# A minibinder for the Ras-associating domain of sorting nexin-17

The starting design is a 77-residue, four-helix minibinder that rests its first two helices and adjoining loops against the Ras-associating domain of rat sorting nexin-17. All structures and effects on binding are computed, not measured, and may be mistaken.

Target sequence: EEVSLEVLLSDGQKVLVNVLTSDQTEDVLEAVAAKLDLPDDLIGYFSLFLVREKEDGAFSFVRKLQEFELPYVSVTSLRSQEYKIVLRKSYW

Starting design: SEYEAAVRFLKYNLKRLKDPRSPVGNLLIDIHIDARVNPSKYEGEGFEEAVVARIREKPPSERRDMLQKVKEYLAQQ

Backbone model:
């Protein structure tokens, strides 16, 4: 089933991507990279993270989304709308 | 358009990055993403302004070195 998923950028800007509810983390990451027209060899330098938006507008870290997760299901199964998925550079 | 030329230039440089984790790599990646999300910002002189703005965000002690590295990288293209 195809759905629209909101992904936040590190500066707070939003990107909407069309994904399947069954898409795993890497599939969603590839969809975001395609929306941003990132070269394929750069995708591995980014990761998806679950964060919680606090009342003051700051975000607190919850976890890095794991390979086995279904990001749409993971975020929508939470009963609060303060949880967001964020794209961040994740390189060492 | 100037936007499309800027995006092509950025994408060309991103594909040729030796180290995306370098300060220049981080800067170019950030500008590329911003251009895709905010295309109107990059009509005209927007690319040059975005480079200057991001360098200005660095501590003063780092700005000259960062500007020099960006200039050297772009001159190779």
């Amino acid at each position: 089933e195809e759905v629209s998923l909101e992904v936040l950028l590190s500066d707070g800007q939003k990107v909407l991507v069309n994904v399947l509810t069954s898409d795993q983390t890497e599939d969603v990451l590839e969809a975001v990279a395609a929306k941003l027209d990132l070269p394929d060899d750069l995708i591995g330098y980014f990761s998806l993270f679950l964060v919680r938006e606090k009342e003051d507008g700051a975000f607190s870290f919850v976890r890095k989304l794991q390979e086995f997760e279904l990001p749409y299901v993971s975020v929508t199964s939470l009963r609060s709308q303060e949880y967001k998925i964020v794209l961040r550079k994740s390189y060492w | 358009s100037e936007y499309e030329a800027a995006v092509r230039f950025l994408k060309y440089n991103l594909k040729r990055l030796k180290d995306p984790r370098s300060p220049v790599g981080n800067l170019l990646i950030d500008i590329h993403i911003d251009a895709r999300v905010n295309p109107s910002k990059y009509e005209g002189e927007g690319f040059e302004e975005a480079v200057v703005a991001r360098i200005r965000e660095k501590p003063p002690s780092e700005r000259r070195d960062m500007l020099q590295k960006v200039k050297e990288y772009l001159a190779q293209q």

The binder's L14, P20, I29 and I33 cover a hydrophobic patch formed by target L36, P39, L42, Y45 and F46. Around it, binder K11 and R36 form salt bridges with target D37, and binder D30 pairs with target K89.

Each design is made from, and compared with, the current lead, meaning the best design so far. Residues belong to the binder unless marked as the target's.

## Position 26 and the edge of helix 1

Q: What does N26S/A53E do to the starting design?

A: It probably ranks lower. In helix 2, N26 hydrogen-bonds to target K89 and Y91. The shorter serine holds the lysine but loses the tyrosine, a possible cost. Position 53, in helix 3, makes no lasting target contact.

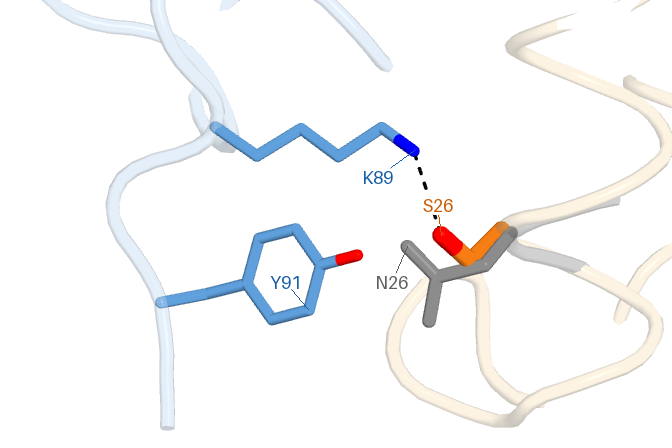
N26S beside target K89 and Y91, with the old side chain gray, the new one orange and target residues blue. Dashes in these pictures mark polar contacts in a single prediction; some don't hold up in repeat predictions, and the text doesn't count them.

Q: How does N13L/K15L/S61E fare?

A: It ranks higher and becomes the current lead. In helix 1, L15 lies against target P39 as the lysine did, and a nonpolar side chain may suit that ring better. Positions 13 and 61 do not engage the target, though leucine favors a helix more than asparagine does. No single mutation can take the credit.

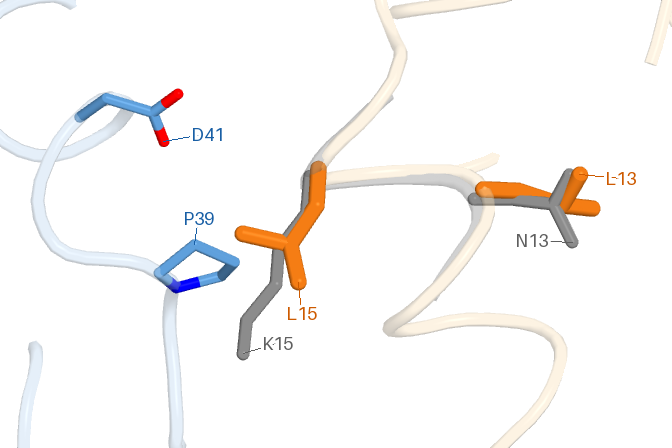
K15L and N13L with target P39 and D41.

Q: What happens with N26S/R64N?

A: The pair is predicted to be neutral and is not kept. Here serine preserves the hydrogen bonds to both target K89 and Y91, while position 64, in helix 4, is off the interface. R21 gains a hydrogen bond to the backbone of target W92, perhaps offsetting the loss of R36's salt bridge.

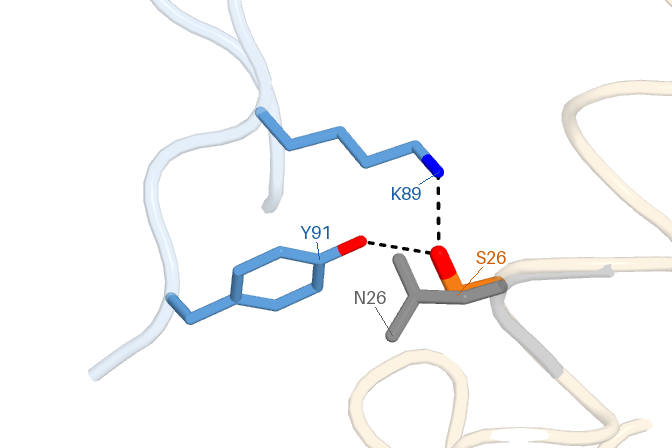
N26S with target K89 and Y91.

Q: What is the effect of P23K/R56K?

A: It is a predicted loss. Neither position steadily touches the target, so the cause is uncertain. R36 loses its salt bridge, but that also happens in the neutral design above.

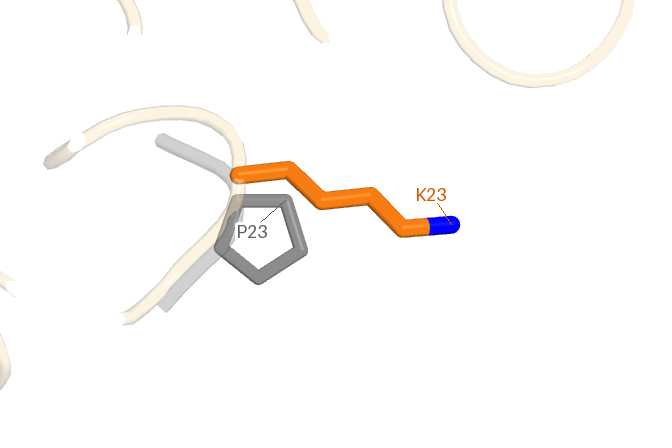
P23K, with no target residue near enough to draw.

## The loop and polar contacts of helix 2

Q: Where does P20Y/N26D/H32D rank?

A: Far lower, and the binder can no longer be placed reliably. In the current lead, P20 nestles against target L42 and Y45, N26 bonds to target K89 and Y91, and H32 bonds to the backbone of target L36 and D37. Tyrosine may disturb the loop, and aspartate at 32 may repel target D37, but these effects cannot be separated.

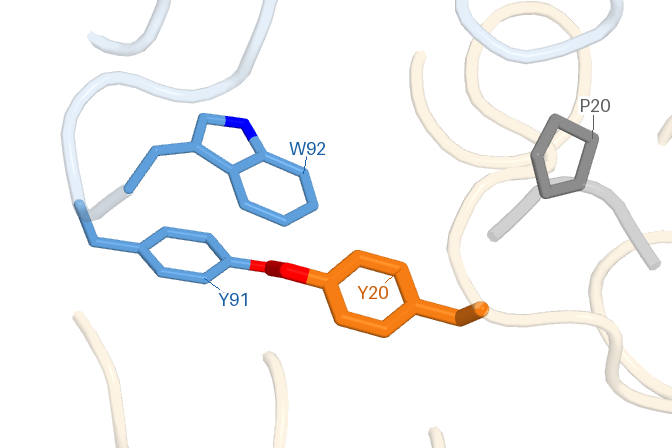
P20Y near target Y91 and W92, with the old binder overlaid on the new pose.

Q: What comes of R16N/N26S/M66I/V70I?

A: The modelled interface deteriorates sharply. S26 loses target Y91, and packing disappears between K11 and target D37, L14 and target P39, and I29 and target L42. The other three mutated positions lack steady target contacts. Their new residues might unsettle the helical bundle and shift its binding face.

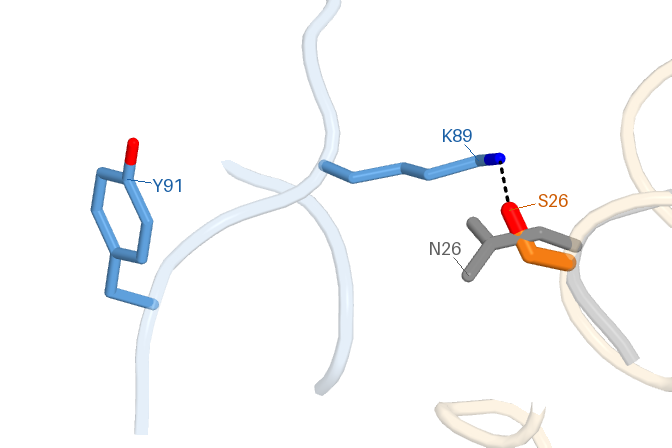
N26S next to target K89 and Y91.

Q: And P23K/N26S/E43Q/V70I?

A: It ranks about level, so the current lead stays. Only position 26 meets the target, with serine again holding target K89 but not Y91. Losing that tyrosine contact is therefore not always costly, and neither is carrying P23K or V70I.

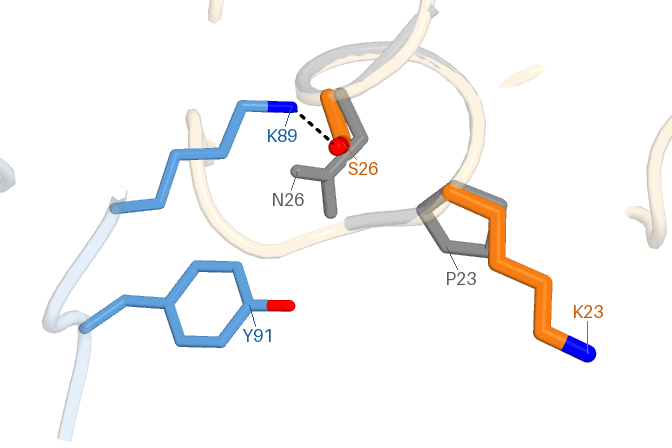
N26S and P23K with target K89 and Y91.

## Both ends of helix 2

Q: How does H32F/D34E/R36K/D65E compare?

A: It is predicted to be deleterious. Phenylalanine leans on target D37 and L38, but its ring cannot make histidine's hydrogen bonds to the target backbone. E34 loses the bond to target Q13, and K36 touches target L36 without forming a salt bridge. Position 65 is outside the interface. Surrendering these polar contacts together may outweigh the new packing.

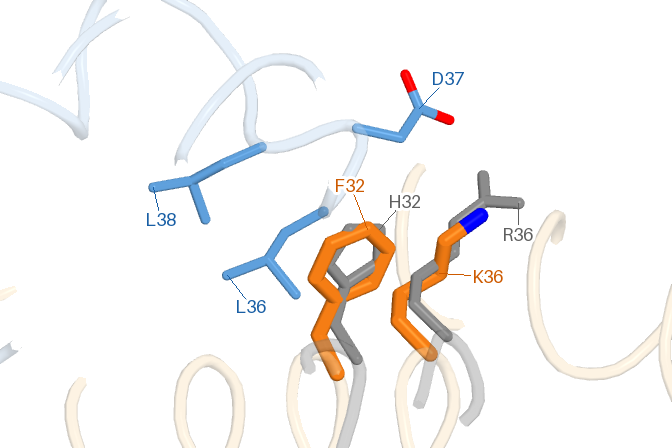
H32F and R36K with target L36, D37 and L38.

Q: What follows from L15E/P23K/V37A?

A: A large predicted loss. V37 sits against target L9 and Q13, which alanine hardly reaches. E15 still meets target P39 but brings a negative charge to a nonpolar contact near acidic target residues. Either change could contribute, while K23 remains off the target.

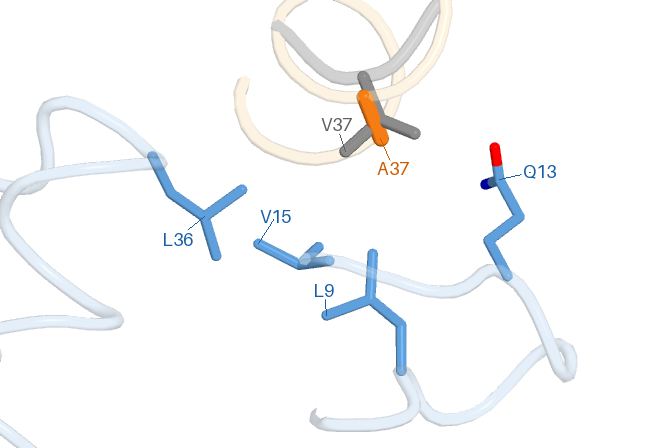
V37A with target L9, Q13, V15 and L36.

Q: What does L15K/P23K/N26Q/H32F do?

A: The ranking is essentially unchanged, and the design is set aside. Q26 trades hydrogen bonds for packing against target W92, which P20 and I29 now also touch. F32 makes a similar trade at target D37 and L38. The original hydrogen bonds thus appear replaceable, perhaps because new contacts compensate.

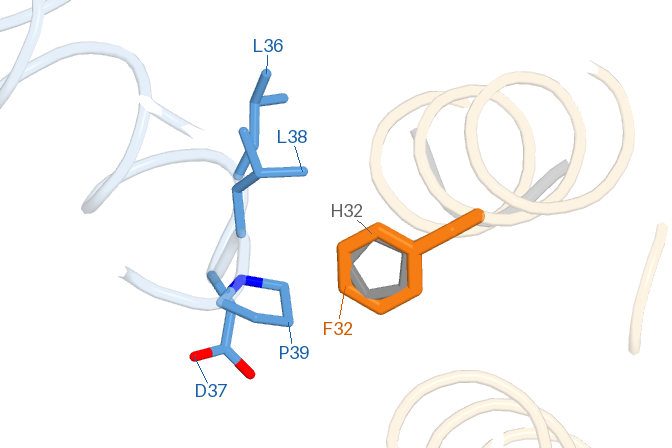
H32F with target L36, D37, L38 and P39.

## Behind the binding face

Q: How does N26S/I55L turn out?

A: It ranks much lower, which the contacts do not explain. S26 still bonds to target K89 and Y91, and the shifts elsewhere resemble those of the neutral N26S/R64N. That comparison suggests an indirect cost from I55L in helix 3, although it is never tested alone.

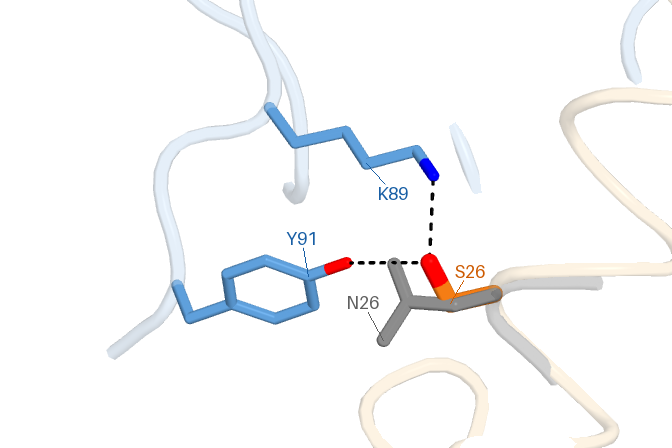
N26S alongside target K89 and Y91.

Q: What about F47L/V52I/K58F/R64N?

A: This is a predicted gain, and all four mutations pass into the current lead. They lie in helix 3, the following loop and helix 4, with no steady target contact before or after. The gain comes despite losing R36's salt bridge, so better packing within the binder is a plausible but unproven cause.

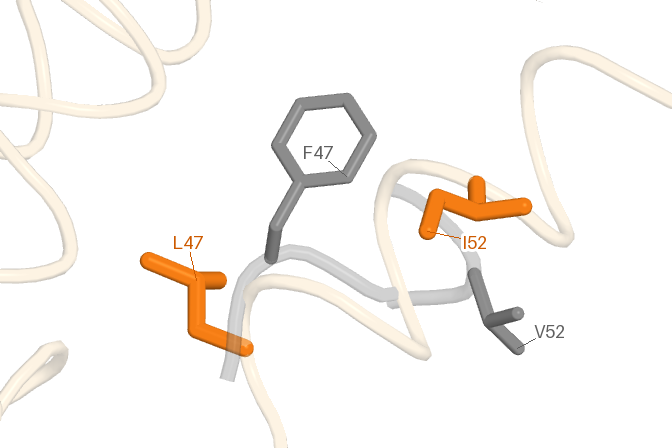
F47L and V52I, with no target residue near enough to draw.

## The hydrophobic patch and its rim

Q: What is the result of L14Y/I29F/D30I/D34S?

A: It is predicted to be strongly deleterious, with no dependable binding position. L14 and I29 both touch target L42 in the current lead, and aromatic rings may be too bulky there. D30I also removes the charge that pairs with target K89. Any relief from removing D34's negative charge near target D11 fails to compensate.

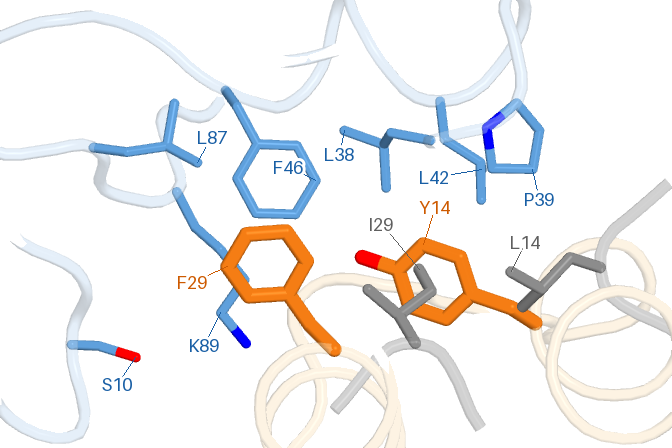
I29F and L14Y with target residues including L38, P39, L42 and F46.

Q: Where does P20G/I29W/H32R/R36K land?

A: It ranks far lower, and how it would dock is unclear. Glycine may loosen the loop that meets target L42 and Y45, while tryptophan may crowd target L42. The mutations at 32 and 36 simultaneously alter both side chains facing target L36 and D37.

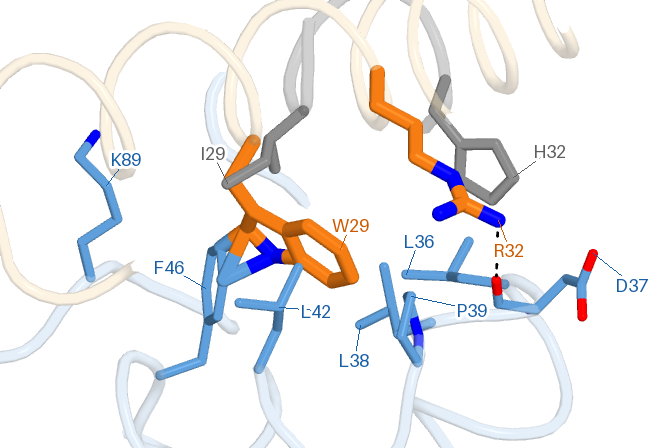
I29W and H32R with target residues including L36, D37, L42 and F46.

Q: What happens with A6F/R16N/V37A/M66I?

A: The modelled interface deteriorates greatly. Only position 37 contacts the target, and alanine merely grazes target L9, Q13 and L36, whereas valine rests on target Q13. Both designs with V37A fall far, suggesting that valine's bulk matters. However, so do both with R16N/M66I, leaving the cause unresolved.

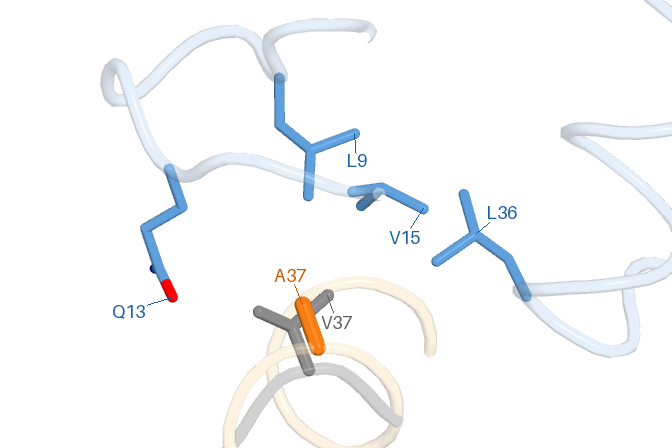
V37A beside target L9, Q13, V15 and L36.

Q: How does R21F/H32V/I33F/D34L fare?

A: The predicted loss is large, and no convincing complex emerges. I33 fits against target L36, L38 and F46, where phenylalanine may lack room. Valine cannot reproduce H32's side-chain hydrogen bonds. The design also replaces R21, which lies against target Y45 and W92, and D34, near target D11. Added hydrophobicity alone is evidently not enough.

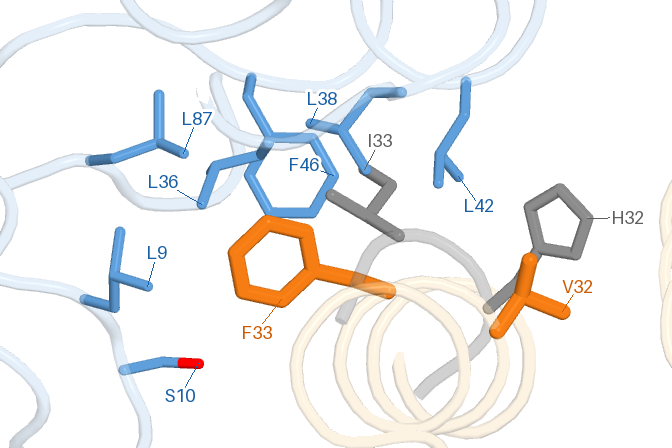
I33F and H32V near target L36, L38, L42 and F46, with the old binder overlaid on the new pose.

Q: What is the effect of R36K/Y73F?

A: The modelled interface improves slightly, making this the current lead. Lysine keeps arginine's packing against target L36 and D37 and restores the salt bridge to that aspartate. This may explain the gain, but F73 in helix 4 could contribute without touching the target.

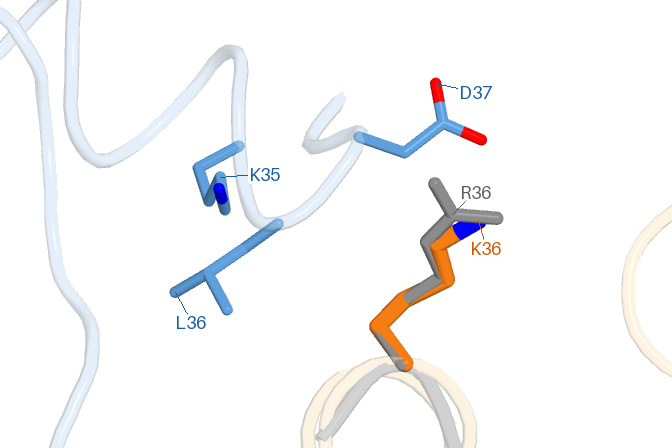
R36K with target K35, L36 and D37.

## The whole interface

The best design combines N13L/K15L/S61E, F47L/V52I/K58F/R64N and R36K/Y73F. It ranks far higher than the start, and its interface is predicted with confidence. Of the mutated positions, only 15 and 36 steadily touch the target.

Final design: SEYEAAVRFLKYLLLRLKDPRSPVGNLLIDIHIDAKVNPSKYEGEGLEEAVIARIREFPPEERNDMLQKVKEFLAQQ

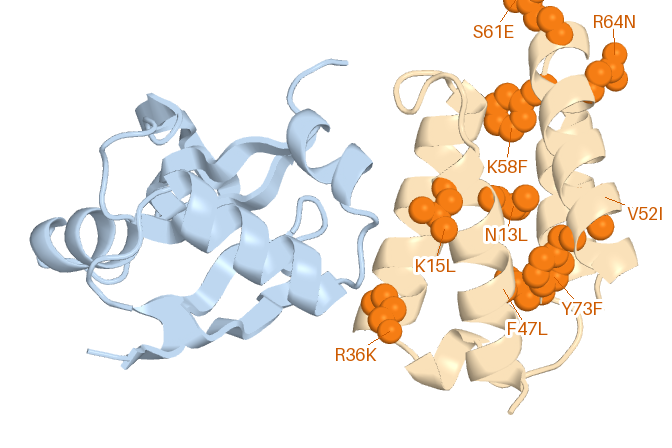
The final complex, with the target pale blue, the binder pale orange and side chains that differ from the start as orange spheres.

The predictions favor medium-sized aliphatic side chains over the target's hydrophobic patch: L14 and L15 at target P39, I29 at target L42 and F46, and I33 at target L36, L38 and F46. P20 and R21 cover target Y45 on one side, and V37 reaches target Q13 on the other.

At the rim, they favor positive charges at 11 and 36 for target D37, a negative charge at 30 for target K89, and hydrogen-bonding side chains at 26, 32 and 38. Positions 26 and 32 accept some alternatives in certain combinations.

Designs that put aromatic rings at 14, 29 or 33, replace P20, shrink V37 or add acids at 15 or 32 all rank far lower. These changes are best avoided, though each is tested only alongside others. Positions behind the interface deserve equal care, since mutations there can move predicted binding in either direction.